# Fitting a minibinder to an acyl carrier protein

A protein surface that mixes acidic and oily side chains poses an awkward chemical problem. Covering its hydrophobic groups is favorable, but the neighboring carboxylates resist losing their water unless they receive hydrogen bonds or positive charges in return. The target here, an acyl carrier protein from Alienimonas, presented such a surface to a 64-residue minibinder.

All structures and binding outcomes below were predicted from models of the two proteins together, and none was measured.

Target sequence: MTASQASPDAAHPAPAIRAFVHEQFPLAAQRDLSDDDSLLDSGAVDSLGILDLVGFLESRFEIQIADEDVVGEHFDSVAAMAEFVESKRAGI

Starting binder: MSERERIRWRLKVLLRRAARAARRQGPDDRFLFRLFASILRQAEEMGDRELAEEIRREYEEAVR

In silico complex, binder last:
């Protein structure tokens, strides 16, 4: 987590991801899911929704997501995806 | 292509991703198990028995 507000990378991914999830998956908004809530376990997102999220992350944040990246550590929640995006943008 | 065919194709893309992830991560990832289950359920809801069998095979191979 950076402390600087001057960096172009200071824009955090979580708000954009949260907005997309709440706009595209009405149950996530109805249930007021937090960033840490499991999207699959809650029933708010199904398998095709996970594929939509992959496409969204790649387009919105200009990253490439390998097949093997689609794991719970990265995709189980909004927070997990935000951390994954930050790691990709940092070049690691 | 038809909407049904588009959904089928998307499920196959996702199956490929999930299978590769499972081979690298190992068999105990709860998210991947639920992802495979969700893919399978959607194939069954479409009545696509060939895809459902492919999904079961891929999962079994990935968690072997």
């Amino acid at each position: 987590m950076t402390a600087s507000q001057a960096s172009p990378d200071a824009a955090h991914p979580a708000p954009a991801i949260r907005a997309f999830v709440h706009e595209q998956f009405p149950l996530a908004a109805q249930r007021d899911l937090s960033d840490d809530d499991s999207l699959l376990d809650s029933g708010a997102v199904d398998s095709l929704g996970i594929l939509d999220l992959v496409g969204f992350l790649e387009s919105r944040f200009e990253i490439q997501i390998a097949d093997e990246d689609v794991v719970g550590e990265h995709f189980d929640s909004v927070a997990a995806m935000a951390e994954f995006v930050e790691s990709k943008r940092a070049g690691i | 292509m038809s909407e049904r065919e588009r959904i089928r194709w998307r499920l196959k893309v996702l199956l490929r991703r999930a299978a590769r992830a499972a081979r690298r991560q190992g068999p105990d990832d709860r998210f991947l198990f639920r992802l495979f289950a969700s893919i399978l359920r959607q194939a069954e809801e479409m009545g696509d028995r060939e895809l459902a069998e492919e999904i079961r095979r891929e999962y079994e191979e990935a968690v072997r």

The starting binder met the target with two helices. Helix 1 ran past the target's L48, L51 and D52 toward D67, E68 and V71. Helix 2 lay against the target's L40, D41, S47 and I50. A script chose the replacements, and each candidate was built on the best design so far and compared with it. Replacements always refer to the binder.

Candidate 1. L11F enlarged a helix 1 leucine that rested on the target's L48, while D29E lengthened a loop residue that grazed the target's V71 and G72. This binder was predicted to underperform the starting design by a wide margin. Its placement on the target was too uncertain to reveal new contacts or assign blame, and both replacements were dropped.

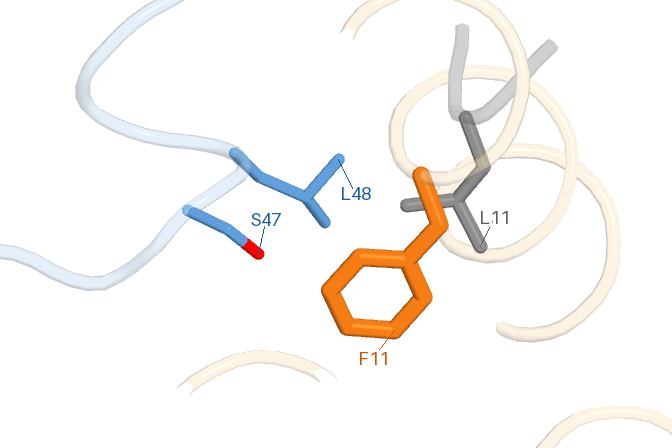
L11F beside the target's S47 and L48, with the old side chain in gray, the new one in orange and target residues in blue. The close-ups each come from a single predicted structure, whose polar contacts are dashed; a bond that most other predictions lack is treated as absent in the text.

Candidate 2. I39M changed a helix 2 isoleucine that only just reached the target's S47. Calculations indicated that it strongly favored complex formation. Methionine settled against S47, while the binder's L14 gained contact with target L51 and the binder's R17 lost target V70. An unbranched, flexible chain probably reached the surface more easily. I39M was carried forward.

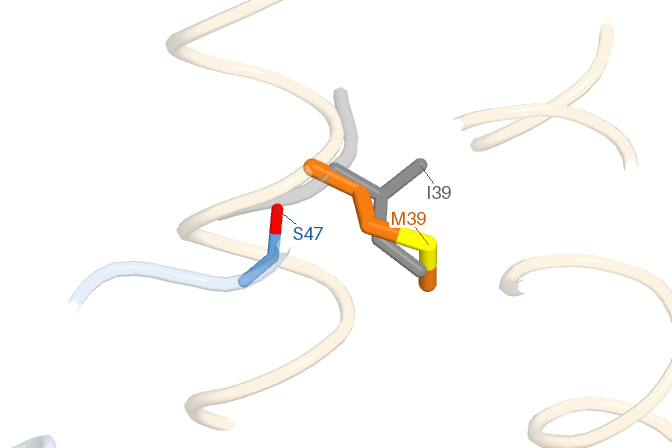
I39M next to the target's S47.

Candidate 3. L11W replaced the leucine on target L48, and R17L removed a helix 1 arginine that formed a salt bridge with target D67 and a hydrogen bond to the backbone of target I65. With both made, the binder was expected to grip far more loosely than the best design so far. Tryptophan still touched L48, and leucine met the target's D67 and V70, but the arginine's polar bonds were gone, as was a salt bridge from binder R30 to target D41. Either added bulk or lost polar bonds could have been responsible.

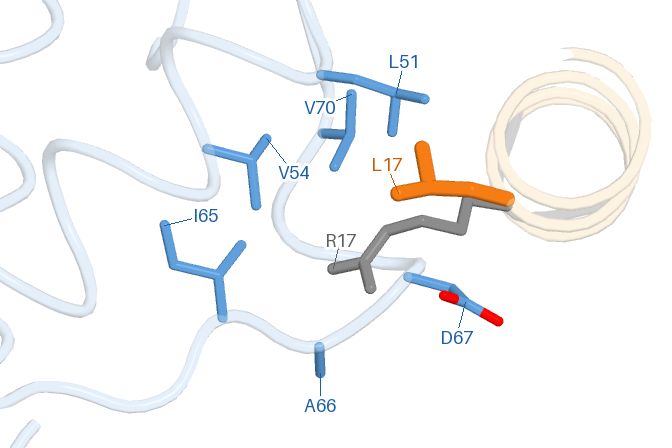
R17L among target residues including I65, D67 and V70.

Candidate 4. L14Y put an aromatic ring on helix 1 where leucine had lain against the target's S47 and L51. Predicted binding suffered badly. No reliable arrangement of the complex emerged, so the idea that tyrosine was too bulky for this spot remained a guess. Leucine stayed.

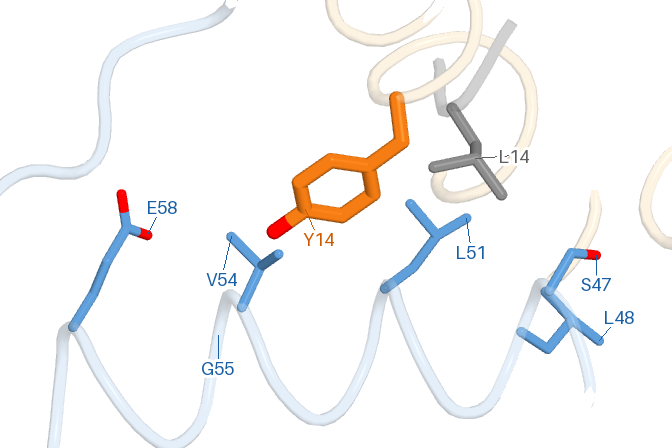
L14Y with nearby target residues including S47, L48 and L51.

Candidate 5. R24K changed a helix 1 arginine touching target E68. Q42N shortened a helix 2 glutamine that hydrogen-bonded to the target's D46 and S47 and leaned on its L48. The resulting binder was predicted to outbind the best design so far. Lysine kept the E68 contact, and asparagine kept both hydrogen bonds while letting go of L48. The shorter amide may have made the same bonds with less flexibility to give up, although neither replacement was tested alone. Both were kept.

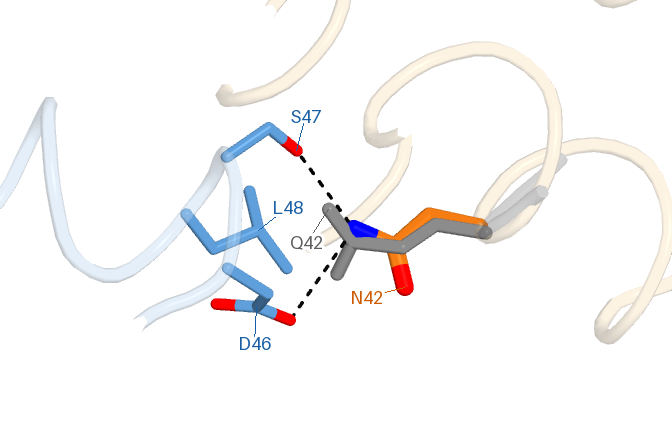
Q42N beside the target's D46, S47 and L48.

Candidate 6. R17M exchanged the arginine bonded to the target's D67 and I65 for methionine. L40A trimmed the binder's own L40, a helix 2 residue with no lasting target contact. Calculations indicated that the pair favored complex formation. Methionine gave up the polar bonds but lay against the target's V54 and D67, while alanine made no stable contact. The new hydrophobic packing may have outweighed the lost salt bridge, though an indirect effect of L40A was also possible. Both were carried forward.

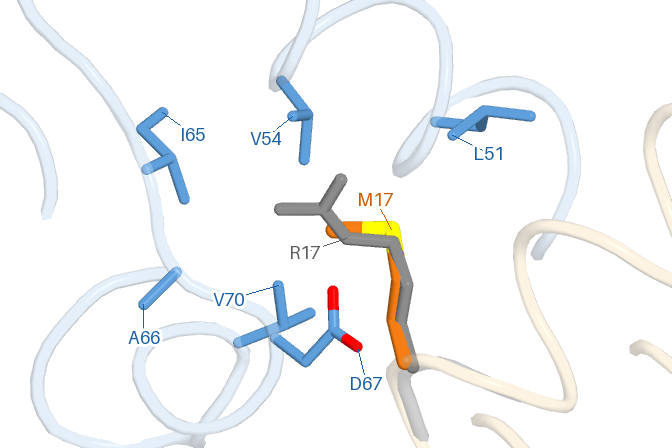
R17M among target residues including V54, I65 and D67.

Candidate 7. R16H on helix 1 and L32F on helix 2 altered two marginal residues, the first brushing target D67 and the second the target's V70 and V71. Once they were made, the modeled grip was much looser than that of the best design so far. Histidine found no regular partner. Phenylalanine reached V71, but its binder neighbor F31 lost target I50, and binder D29 lost a hydrogen bond to the backbone of target G72. The added ring may have disturbed the packing around it.

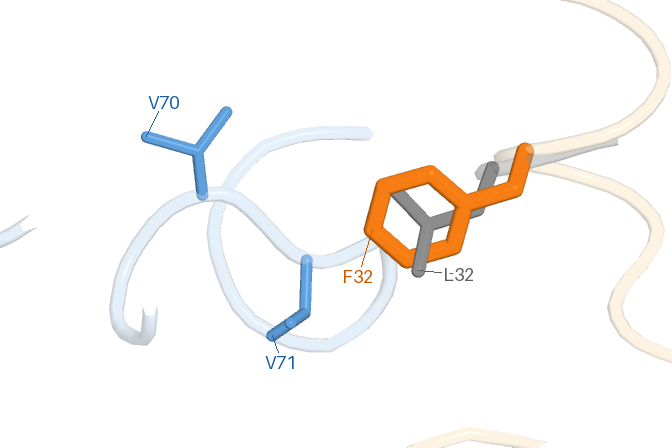
L32F near the target's V70 and V71.

Candidate 8. A21V added two methyl groups to a helix 1 alanine that sat against target E68. Binding suffered heavily in the prediction. Valine contacted target D67 instead, the binder's R20 stopped packing against that aspartate, and the binder's D29 lost its bond to target G72. The helix probably approached too closely here to accommodate a branched side chain without shifting.

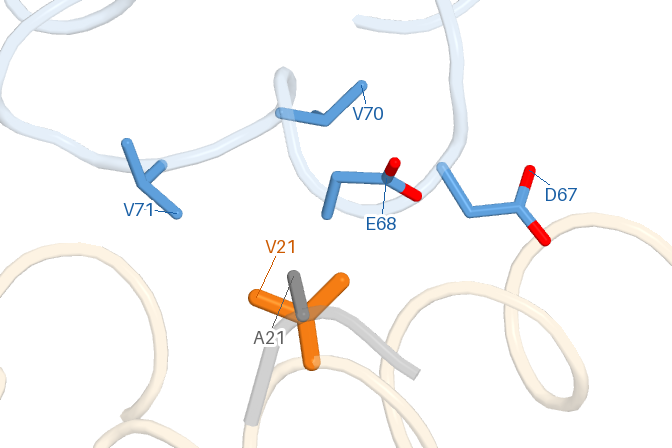
A21V with the target's D67, E68, V70 and V71.

Candidate 9. M17E placed an acid where methionine had touched the target's V54 and D67. L35Y enlarged a helix 2 leucine nestled among the target's L40, S47 and I50. This binder was predicted to fall far short of the best design so far. Glutamate ended up close to the similarly charged D67, while tyrosine kept leucine's partners and added target V70. Charge repulsion was a plausible cause, but crowding by the ring could not be excluded.

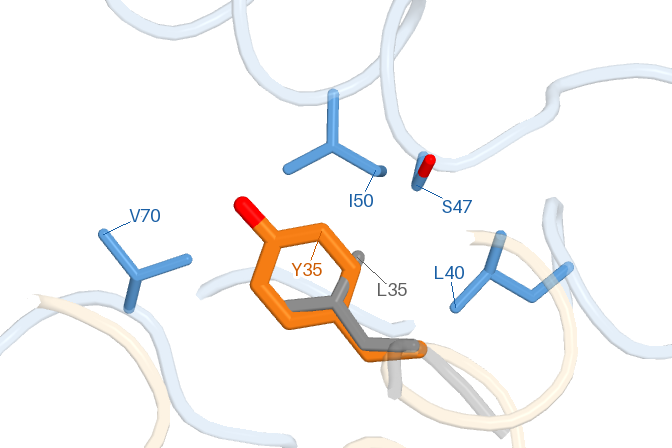
L35Y among the target's L40, S47, I50 and V70.

Candidate 10. M17Y, on its own, replaced the methionine spanning the target's V54 and D67. By calculation, it strongly disfavored complex formation. Tyrosine retained D67 but lost V54, suggesting that a large, rigid ring fitted this part of the surface poorly. Methionine remained in place.

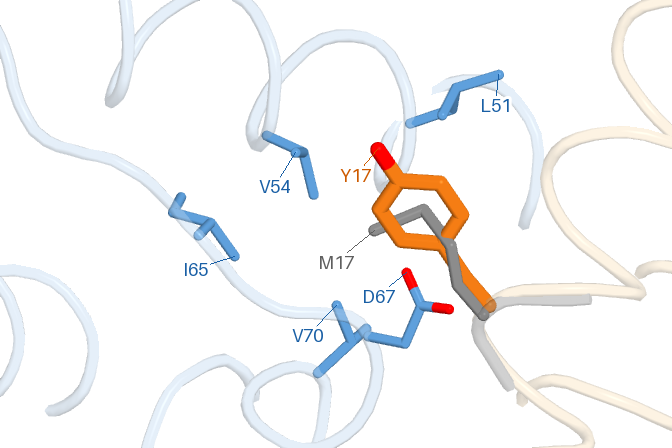
M17Y with target residues including L51, V54 and D67.

Candidate 11. R10W removed a helix 1 arginine that lay across the target's L48 and L51, hydrogen-bonded to the L48 backbone and paired with target D52. A21I enlarged the alanine next to target E68. Together they were expected to leave a far weaker grip than that of the best design so far. Tryptophan held only L51. Isoleucine met the target's D67 and V70, and the contacts lost with A21V disappeared again. Both replacements probably contributed.

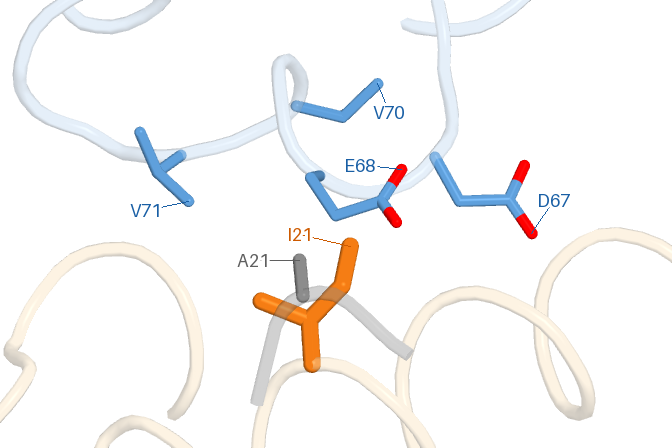
A21I beside the target's D67, E68, V70 and V71.

Candidate 12. L14M swapped the leucine on the target's S47 and L51 for an unbranched side chain of similar volume. Predicted binding was essentially unaffected. Methionine touched the target's I50 and L51, and the binder's V13 also reached L51. The position appeared to accept either medium-sized hydrophobic residue, but with nothing gained, leucine was retained.

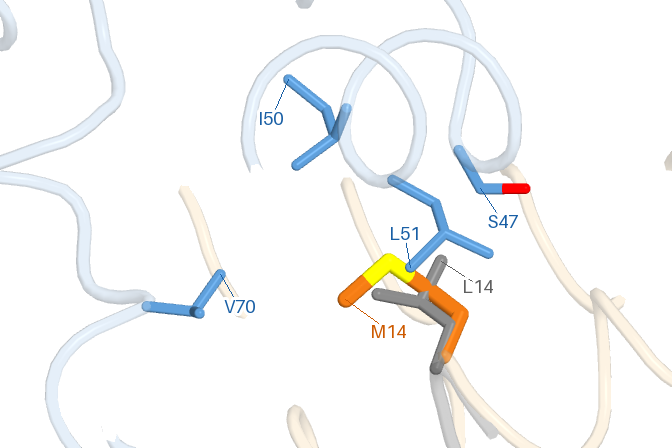
L14M with the target's S47, I50, L51 and V70.

Candidate 13. R10Q neutralized the arginine that engaged the target's L48, L51 and D52, and A21V replaced the alanine against target E68. The binder carrying both was predicted to underperform the best design so far severely. Glutamine kept only L51, and valine again met target D67. Because A21V had been very costly alone, this result said little about glutamine's share.

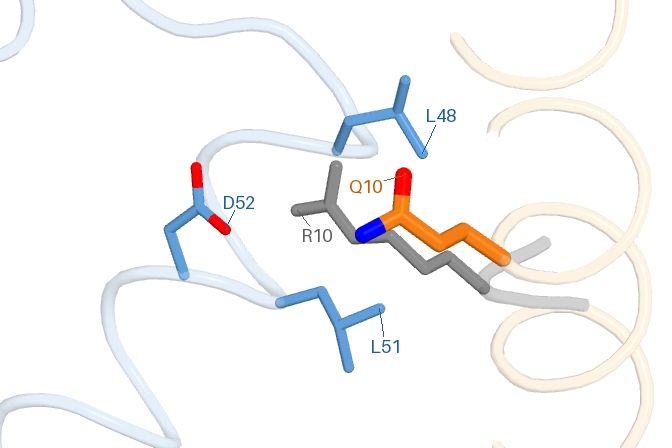
R10Q near the target's L48, L51 and D52.

Candidate 14. W9R changed a helix 1 tryptophan with no consistent target contact, and M17K put a positive charge where methionine met the target's V54 and D67. Calculations indicated that the pair was roughly neutral toward complex formation. The new arginine stayed off the target, while lysine touched target L51 and formed a salt bridge with D67. Those gains may have offset the loss of V54. Neither replacement was adopted.

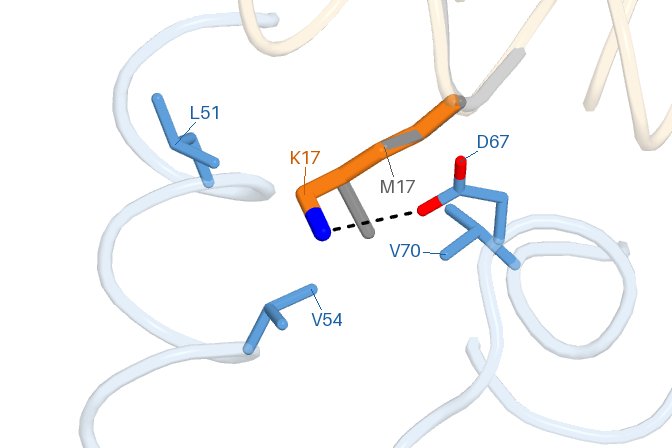
M17K among the target's L51, V54, D67 and V70.

Candidate 15. R10A cut back the arginine serving the target's L48, L51 and D52, while M17L replaced the methionine on the target's V54 and D67. With these in place, the binder was expected to hold on more loosely than the best design so far. Alanine scarcely reached the two target leucines and made neither polar bond, and the new leucine contacted only D67. Losing the arginine's interactions was a likely cost, though it could not be separated from the change at position 17.

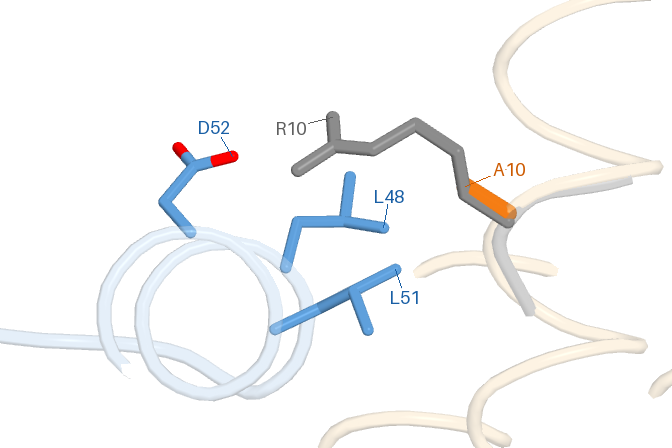
R10A beside the target's L48, L51 and D52.

Candidate 16. L14P introduced proline in place of the leucine against the target's S47 and L51. Computed binding deteriorated sharply. Proline kept only L51, and the binder's R10 lost both that target residue and its hydrogen bond to target L48. Proline lacks the backbone NH needed for helical hydrogen bonding, so it probably distorted helix 1.

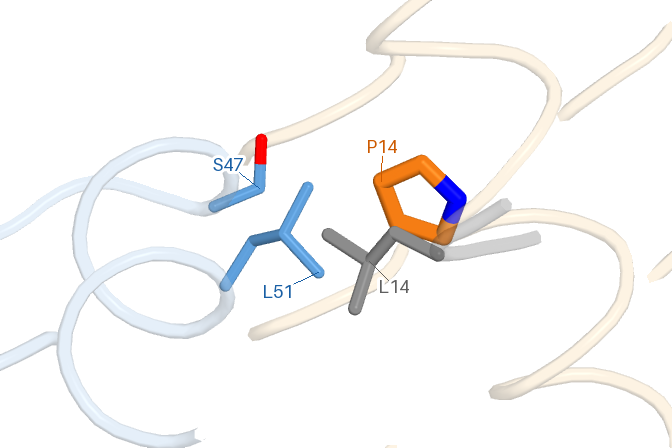
L14P next to the target's S47 and L51.

Candidate 17. L35A shrank the leucine seated among the target's L40, S47 and I50. This binder was predicted to trail the best design so far by a long way. Alanine made only glancing contact with all three residues, most likely leaving a gap where leucine had buried hydrophobic surface.

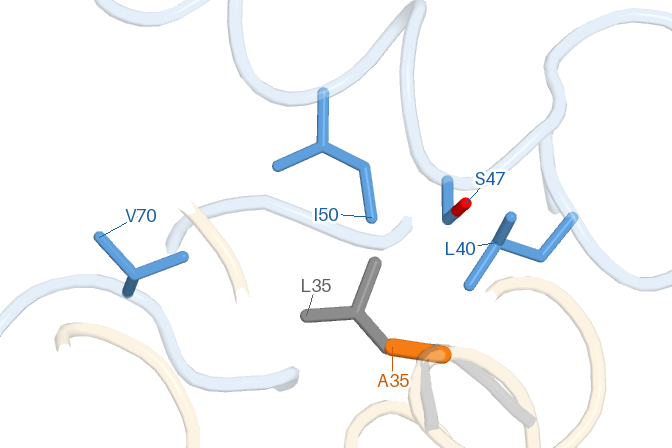
L35A with the target's L40, S47, I50 and V70.

Candidate 18. M17A shortened the methionine on the target's V54 and D67, and A21S added a hydroxyl to the alanine beside target E68. In the calculations, the combination made little difference to complex formation. The new alanine kept only D67, while serine hydrogen-bonded to the target backbone at D67 and V70. Serine seemed small enough to fit, and its bonds may have compensated for lost packing. The pair was not kept.

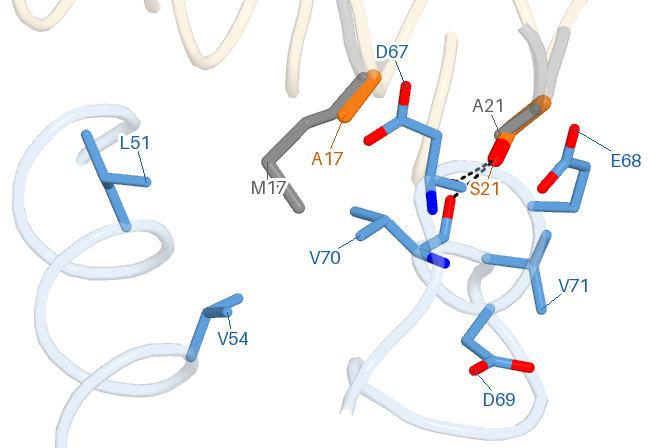
A21S and M17A with target residues including V54, D67, E68 and V70.

Candidate 19. Q25E gave a negative charge to a helix 1 residue resting on target V71, and M39V replaced the methionine against target S47. After both changes, the predicted grip was looser than that of the best design so far. Each new residue kept its predecessor's partner, so the contacts did not explain the decline. An extra acid near an acidic target may have hurt, as may a return to an isoleucine-like branched shape at position 39.

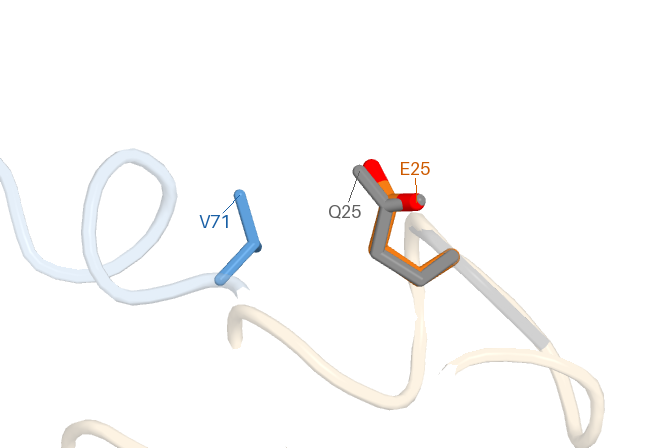
Q25E next to the target's V71.

The best design overall was candidate 6, which carried R17M, R24K, I39M, L40A and Q42N. It was predicted to bind far better than the starting design, and its interface was modeled with confidence.

Final binder: MSERERIRWRLKVLLRMAARAARKQGPDDRFLFRLFASMARNAEEMGDRELAEEIRREYEEAVR

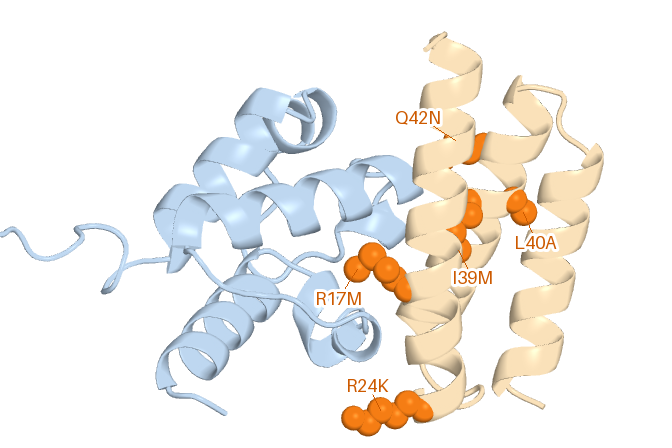
The whole final complex, with the target in pale blue, the binder in pale orange and side chains that differ from the start as orange spheres.

The predictions favored a closely fitted hydrophobic center. On the binder, that meant leucine or methionine at 14, leucine at 35 and methionine at 39, the only gain traced to a single replacement. The binder's F31 was never varied, but it spanned a broad target patch including L40, I50, V70, V71 and F75.

Around that center, the favored design matched the target's acids with polar partners. Binder R10 paired with target D52, and every candidate lacking it fared worse, though each carried a second change. Binder N42 bonded to the target's D46 and S47. Salt bridges that were never tested directly joined binder R20 to target D67, and binder R30 and R34 to target D41. Binder position 17 suited methionine, with lysine or alanine tolerated in combinations, while position 21 favored a small residue, alanine or possibly serine.

The predictions argued against tyrosine at binder positions 14 or 17, proline at 14, branched side chains at 21 and alanine at 35. Less certainly, they also discouraged aromatic rings at 11, 32 or 35, and new negative charges facing this already acidic surface.